# A nanobody against cysteine dioxygenase

A glycine in a loop of the target, a cysteine dioxygenase from Gammaproteobacteria, meets this nanobody backbone to backbone. The rest of the site spans neighbouring loops, several strands and the target's N-terminal segment. All structures and binding outcomes here come from computation, and none has been measured.

Target sequence: MNTCKAETHTLANLPDDTRVLLRDLIAGLDDEARLLTLSARFRLQGDFPHAPHCYSRNILLREDNGAEVMVARWDQGAVTPVHGHPQFAFVYVLEGQLQMEHYRETDQGLLLTETVIRNKGQHIYAAGDANRYNNAIHRVTALSPSLSLHVYSDDALKGKAFT

Starting nanobody: EVQLVESGGGVVQPGGSLRLSCAASGFTLSSYDMYWYRQAAGIERELIAAIFVNGNTAYVDSVKGRFTISRDNSENTMYLQMNSLRAEDTGLYYCARYKIIPVGGPVRYRAEFSWGQGTLVTVSS

Predicted starting complex, target first:
């Protein structure tokens, strides 16, 4: 594979209790502690597609206003661009290990402010400006094969990409 | 040529200690984030510790408080001090470095890993 193909899929036939949990996750986007509690109960069994040297986006719920719950499956060495997010962004590691480099926009460009590693059961949460898609600027690298649960207030692909 | 050579593995009783070394050549070790991974039989490699360019460190929960990553820039060598070893710590231990490389298409990247050959740690019960 010469290119990273970050494929987007939509899952069907989810159990009723899972669908209730997914709606509760979106409803809790402004409450980090509730998101963490709900995410710790997340139990989804099934196969998520491999995207060689990349990640797949598996949409579990999309609301009419764009809010989404998604599971990403990461091959080791998958890396995102440096990118921003809609107003609320929550990431919870279900399996594996993700490295996150956090950036701040300055008059002189992007400044790396922190590098962290998140393991199973750990999370990242950001609340930002509703009118912008440059909130919570980061780059994610999968240090091992990983699964992560993502909850966003809008389509994550609207996040500002930095080159 | 980038090379990483691990050493210091061996057989040890539970509760024992080992110190692993990772000798780097072909690059300056302190200019890169560096990692220790381990691999038990039949399981994928797992990250256990990192040391970043700025000197900060990170550990997975299962080794935190027992393992210490460090480096000696004059020797171009990274270390892993392993204390209070347990049977589940048995495996091949690798040091690693990676670079971010473009892989076609806009905003497409991957991490390209360089690995050593590994050093075996056996914690016999």
């Amino acid at each position: 594979m010469n290119t990273c193909k970050a494929e987007t899929h939509t899952l069907a036939n989810l159990p009723d209790d899972t669908r209730v949990l997914l709606r509760d996750l979106i409803a809790g986007l402004d409450d980090e502690a509730r998101l963490l509690t709900l995410s710790a109960r997340f139990r989804l069994q099934g196969d998520f597609p491999h995207a060689p040297h990349c990640y797949s986006r598996n949409i579990l719920l999309r609301e009419d206003n764009g809010a989404e719950v998604m599971v990403a499956r990461w091959d080791q060495g998958a890396v995102t661009p440096v990118h921003g997010h809609p107003q609320f962004a929550f990431v919870y590691v279900l399996e594996g290990q993700l490295q996150m480099e956090h950036y701040r926009e300055t008059d002189q460009g992007l400044l790396l402010t922190e590098t962290v590693i998140r393991n199973k059961g750990q999370h990242i949460y950001a609340a930002g400006d509703a009118n912008r898609y440059n909130n919570a600027i980061h780059r994610v690298t999968a240090l091992s094969p990983s699964l992560s649960l993502h909850v966003y207030s809008d389509d994550a692909l609207k996040g500002k990409a930095f080159t | 040529e980038v090379q990483l050579v691990e050493s210091g593995g061996g057989v040890v009783q539970p509760g024992g200690s080992l110190r692993l070394s990772c000798a780097a050549s072909g690059f300056t070790l302190s200019s890169y984030d560096m990692y220790w991974y381990r691999q038990a039989a039949g399981i994928e490699r797992e990250l256990i510790a990192a040391i970043f360019v700025n000197g900060n460190t990170a550990y997975v929960d299962s080794v935190k408080g027992r393992f210490t990553i460090s480096r000696d820039n004059s020797e171009n060598t990274m270390y892993l001090q392993m204390n209070s070893l347990r049977a589940e710590d048995t495996g091949l231990y690798y040091c690693a470095r990676y670079k971010i490389i473009p892989v076609g298409g806009p905003v497409r990247y991957r991490a390209e890993f360089s690995w050593g050959q590994g050093t075996l740690v056996t914690v016999s019960s």

Residues are numbered sequentially along each chain, without an antibody numbering scheme. Each trial makes one mutation in the nanobody and is judged against the best design so far.

## CDR3 and the target's loops

Following Ala111→Gln in CDR3, how does the binder compare with the starting design? It is predicted to bind far worse. Ala111 rests against target Gly77, their backbones joined by a hydrogen bond. With glutamine, no reliable complex emerges, perhaps because such closely paired backbones leave little room for a longer side chain.

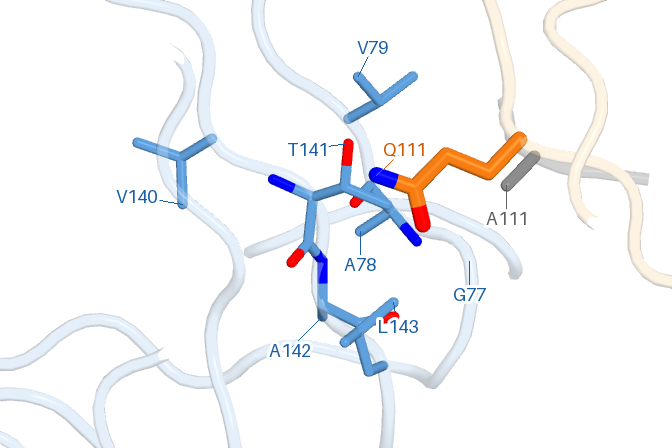
Ala111→Gln on the earlier pose near target Gly77 and Val79, with the old side chain gray, the new one orange and target residues blue. Here and below, any dashes link polar atoms that lie close in one sampled model; the description keeps to bonds found in a majority of the models.

What does Tyr98→Gln do to the strength of the complex? It greatly weakens it in the prediction. Tyr98 hydrogen-bonds to target Gln99 and lies against target Thr141 and Leu143, whereas the variant has no dependable placement. Glutamine can form hydrogen bonds too, but probably lacks the reach and flat surface to do both jobs.

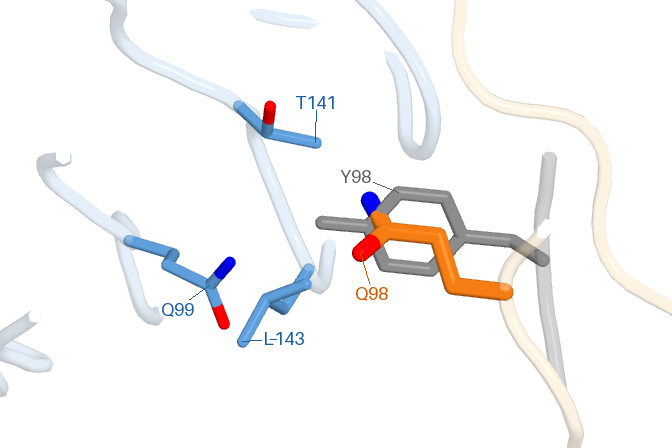
Tyr98→Gln on the earlier pose, with target Gln99, Thr141 and Leu143.

What is the predicted effect of Phe113→Asp on binding? Strongly negative. The phenyl ring covers target Gln76 and Gly77, and with aspartate the binding arrangement becomes uncertain. A short, charged group likely covers this loop poorly and is costly to take out of water.

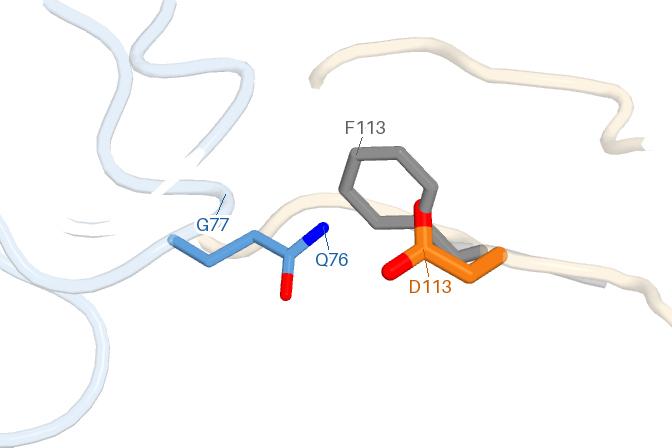
Phe113→Asp on the earlier pose, with target Gln76 and Gly77.

How does the binder fare after Gly104→Glu? It is expected to bind far worse. Gly104 only grazes target Thr3, and the variant cannot be placed reliably, so contacts explain little. CDR3 may need a backbone shape that glycine adopts easily, or may lack space here.

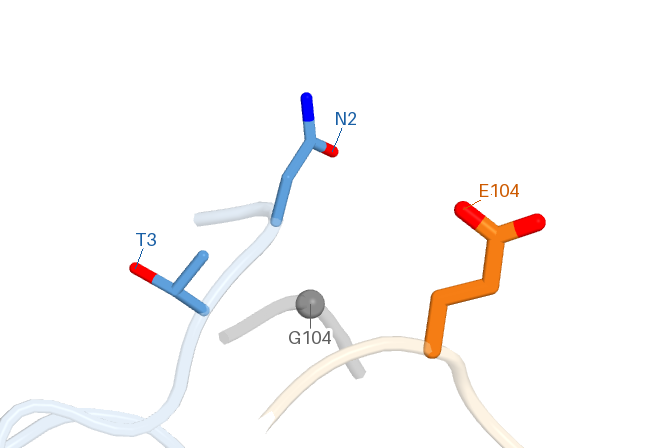
Gly104→Glu on the earlier pose, with target Asn2 and Thr3.

What does Arg108→His do to the modelled complex? It strengthens it greatly, and the mutation is carried forward. Histidine keeps arginine's hydrogen bond to the backbone of target Cys4 and adds packing against target Lys5, while binder Val103 settles against that same cysteine. A shorter, mostly neutral side chain may sit more comfortably beside a lysine than a long, positive one does.

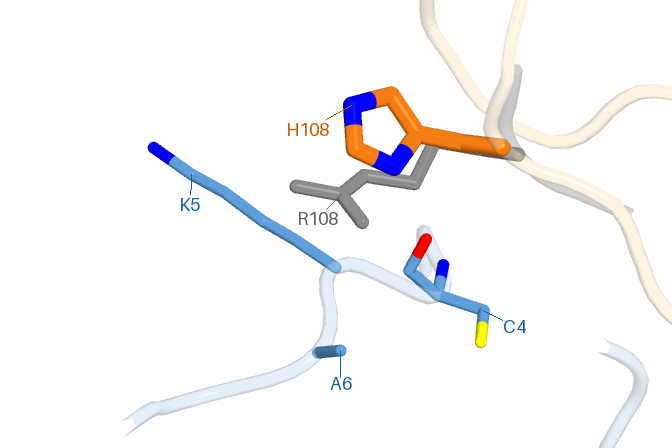
Arg108→His beside target Cys4, Lys5 and Ala6.

## CDR1 and the target's strands

What is the effect of Tyr35→Asn on computed binding? Sharply negative, relative to the His108 design. Like binder Tyr98, Tyr35 bonds to target Gln99 while leaning on target Leu143. The asparagine variant finds no convincing fit, plausibly because its short amide cannot span the distance or cover the leucine.

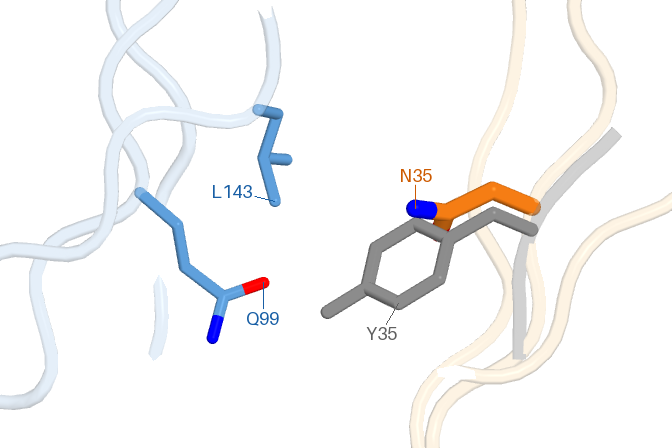
Tyr35→Asn with target Gln99 and Leu143.

## CDR3 near target Gly77 and Val79

Following Ala111→Asn, how does the binder compare with the best design so far? Its predicted binding is far worse. Alanine's close pairing with target Gly77 gives way to an uncertain arrangement. Asparagine is shorter than glutamine, yet its amide may still be too bulky for this spot.

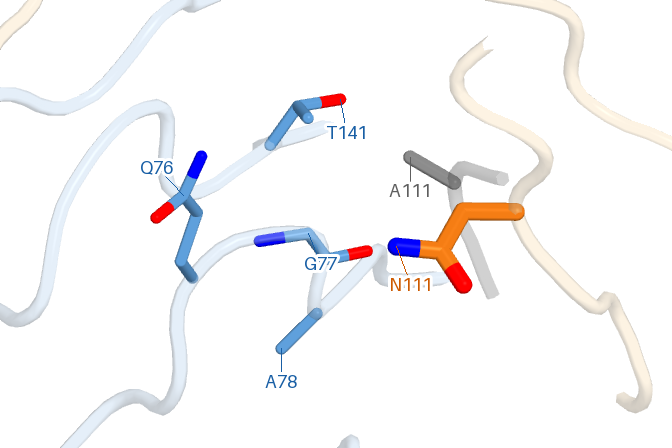
Ala111→Asn near target Gln76, Gly77 and Thr141.

What does Tyr109→Asn do to the complex's predicted strength? Nothing notable, so tyrosine stays. Either residue only brushes target Cys4 and Val79, which suggests that the ring contributes little.

Nearby contacts do rearrange. Binder Val103 leaves target Thr3 and Cys4, and binder Val107 takes over at the threonine. Binder His108 now bonds to the cysteine's backbone through its own backbone and also meets target Pro81. These gains and losses appear to balance.

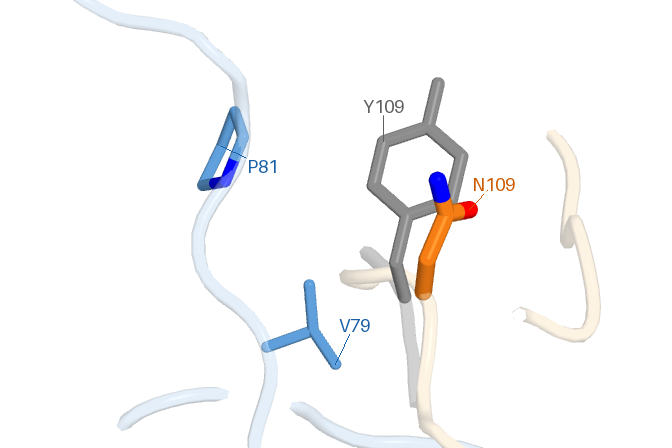
Tyr109→Asn near target Val79 and Pro81.

What effect is Ala111→Tyr expected to have on binding? A strongly negative one. Where alanine tucks against target Gly77, tyrosine yields no trustworthy complex. A ring offers more packing surface only if there is space for it, and here it probably forces the backbones apart.

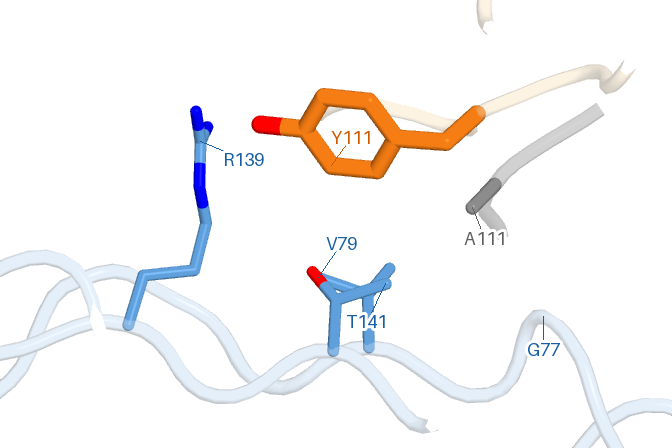
Ala111→Tyr on the earlier pose, with target Gly77, Val79, Arg139 and Thr141.

How does the binder compare after Arg110→Glu? It binds far worse in the prediction. Arginine lightly touches target His53, Gly77 and Val79, and glutamate is similarly peripheral, skimming target Asn2, Gly77 and Val79. These contacts do not explain the loss, though the new negative charge may be unwelcome.

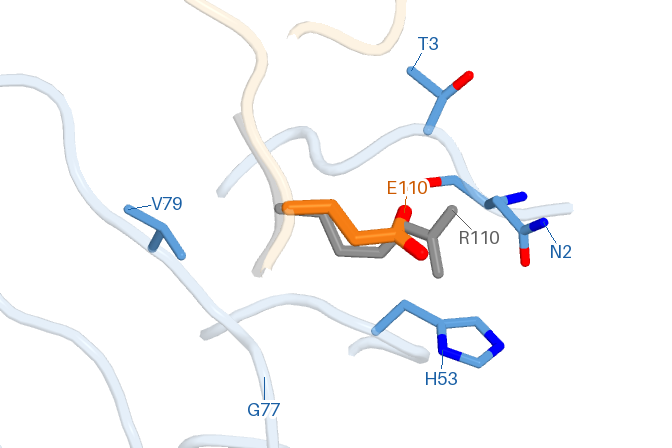
Arg110→Glu among target Asn2, His53, Gly77 and Val79.

## Nonpolar contacts in CDR2 and CDR3

What does Phe52→Ala in CDR2 do to the strength of the complex? It is predicted to weaken it severely. The ring lies across target Thr115 and Ile117, on one face of a strand. The alanine variant has no well-defined placement, presumably because a methyl group cannot replace that broad nonpolar contact.

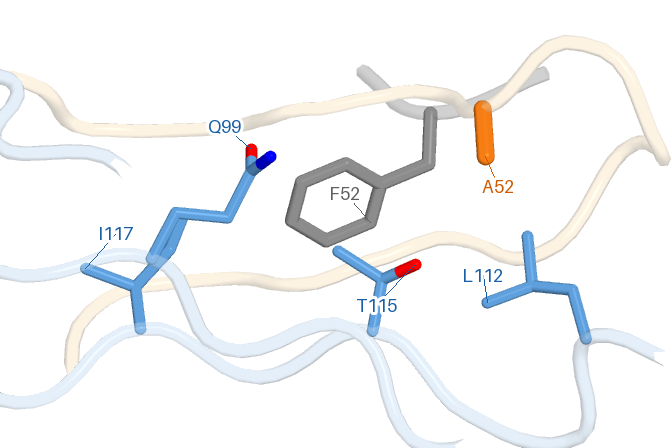
Phe52→Ala with target Thr115 and Ile117.

What is the computed effect of Ile100→Glu, in CDR3, on binding? Strongly negative. Isoleucine makes a hydrophobic contact with target Val79, while glutamate leaves the complex poorly defined. A carboxylate beside valine would likely give up water without gaining a polar partner.

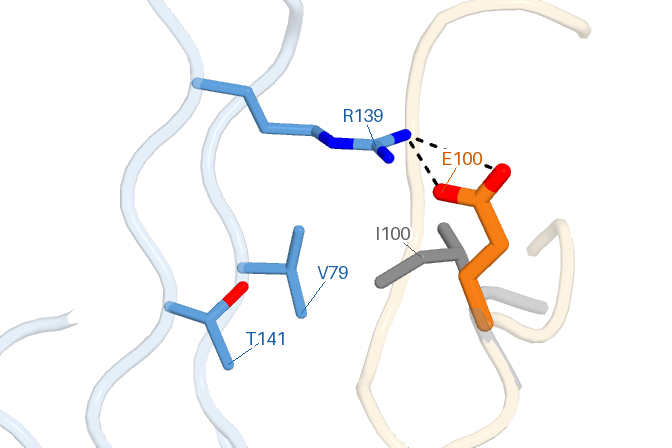
Ile100→Glu near target Val79, Arg139 and Thr141.

Following Ala111→Thr, how does the binder measure up? It is modelled as binding far worse. Threonine touches target Gly77 and Val79 and still hydrogen-bonds to the glycine's backbone. However, the bond between the two backbones is gone, and binder Val103 loses contact with target Cys4. Branching so near the main chain may displace CDR3, at a cost that one added contact cannot repay.

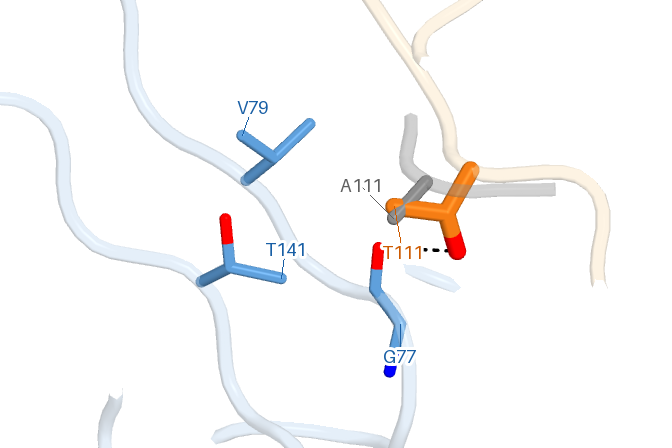
Ala111→Thr with target Gly77, Val79 and Thr141.

What does Ala58→Gln in CDR2 do to the predicted complex? It strengthens it, and Gln58 joins His108 in the best design so far. Alanine hardly reaches target Ile117, whereas glutamine hydrogen-bonds to that residue's backbone and lies against target Val116. Its length and amide seem well suited to a strand with an available backbone group. Binder Trp115, in the framework, also gains contact with target Gln76, which may contribute.

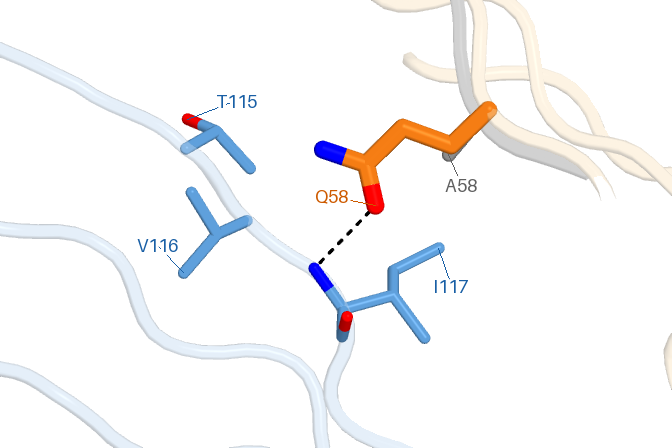
Ala58→Gln along target Thr115, Val116 and Ile117.

## The C-terminal half of CDR3

What is the effect of Phe113→Tyr on predicted binding? Strongly negative. In the best design so far, phenylalanine nestles against target Gln76, Gly77 and Leu143. With tyrosine the nanobody shifts, and the ring meets target Asp47 instead. Binder Tyr35 and Tyr37 lose their packing against target Leu143, as does binder Leu47 against target Gln97. The original niche apparently cannot accommodate even an added hydroxyl.

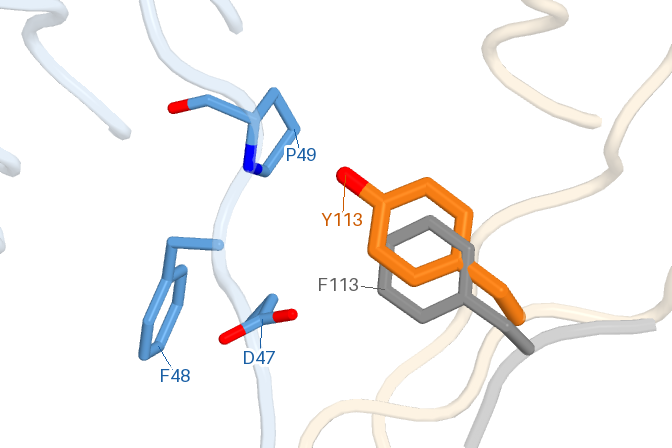
Phe113→Tyr with the old binder laid onto the new pose, near target Asp47, Phe48 and Pro49.

After Arg110→Ile, how does the binder compare? It is predicted to bind comparably, so arginine stays. Isoleucine replaces arginine's glancing contacts with packing against target Asn2 and Cys4, for no clear gain. Positive charge thus seems dispensable here, and glutamate's earlier failure more likely reflects what it introduces than what it removes.

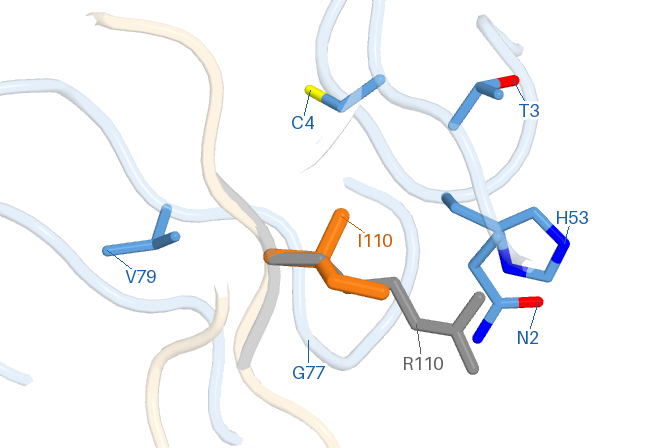
Arg110→Ile among target Asn2, Cys4, His53 and Val79.

What does Ala111→Tyr do to the complex now that binder Gln58 is present? It again weakens it greatly in the prediction. Alanine's snug contact with target Gly77 gives way to no credible arrangement. The added CDR2 contacts evidently cannot offset the likely crowding in CDR3.

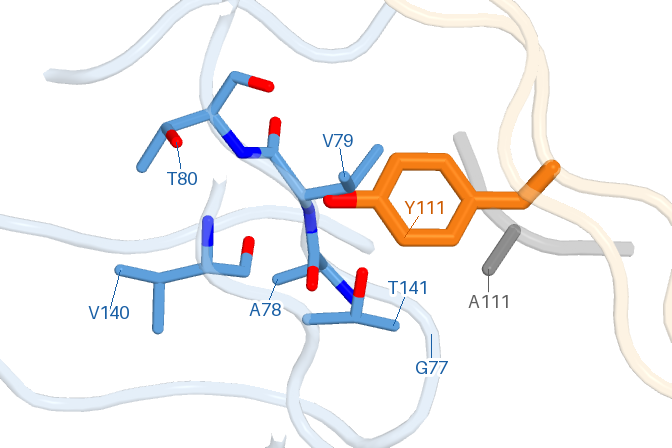
Ala111→Tyr on the earlier pose, with target Gly77, Ala78, Val79 and Thr141.

What is the predicted effect of His108→Gln on binding? Neutral, so histidine stays. Histidine bonds to the backbone of target Cys4 and presses against target Cys4 and Lys5, while glutamine merely grazes the cysteine. Since losing those contacts costs little, the earlier gain at this position may owe more to removing arginine than to anything unique to histidine.

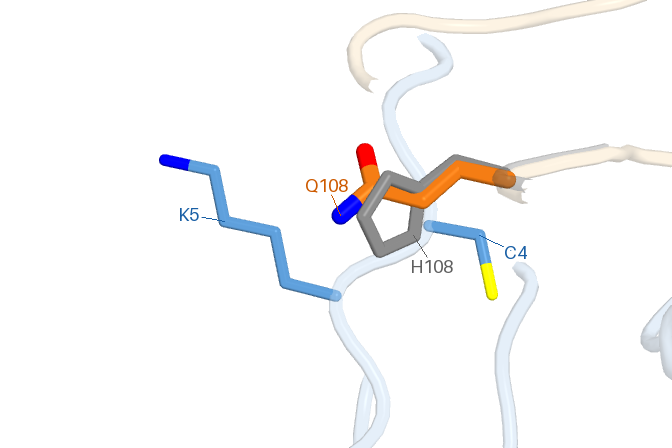
His108→Gln beside target Cys4 and Lys5.

## The whole interface

The best design overall carries Arg108→His and Ala58→Gln, and is predicted to bind far better than the start, with a confidently modelled interface.

Final nanobody: EVQLVESGGGVVQPGGSLRLSCAASGFTLSSYDMYWYRQAAGIERELIAAIFVNGNTQYVDSVKGRFTISRDNSENTMYLQMNSLRAEDTGLYYCARYKIIPVGGPVHYRAEFSWGQGTLVTVSS

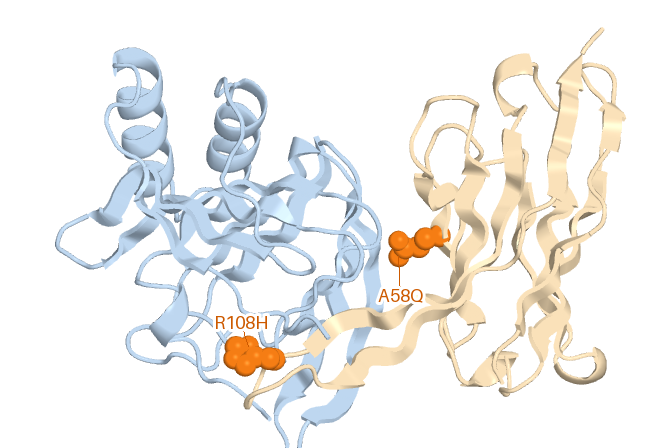
The final complex, with the target pale blue, the binder pale orange, and the side chains from Arg108→His and Ala58→Gln as orange spheres.

The predictions favor an aromatic core on the binder. Tyrosines at 35 and 98 each bond to target Gln99 and cover target Leu143. Phenylalanine at 52 spans target Thr115 and Ile117, and another at 113 caps target Gln76 and Gly77. Binder Asp33, Tyr37 and Leu47 add hydrogen bonds, although no trial tests their importance.

Around that core, they favor alanine at binder position 111, where the backbones pair, and glycine over glutamate at 104. Position 100 does better with isoleucine than with glutamate, and in the final complex it rests against target Arg139. Glutamine at 58 reaches the backbone of target Ile117, while histidine or glutamine suits 108. Position 109 accepts asparagine and 110 accepts isoleucine, neither with clear benefit.

The predictions argue against enlarging binder Ala111, trading the core rings for smaller side chains, adding a hydroxyl at 113, keeping arginine at 108, or placing an acidic residue at 100, 104, 110 or 113.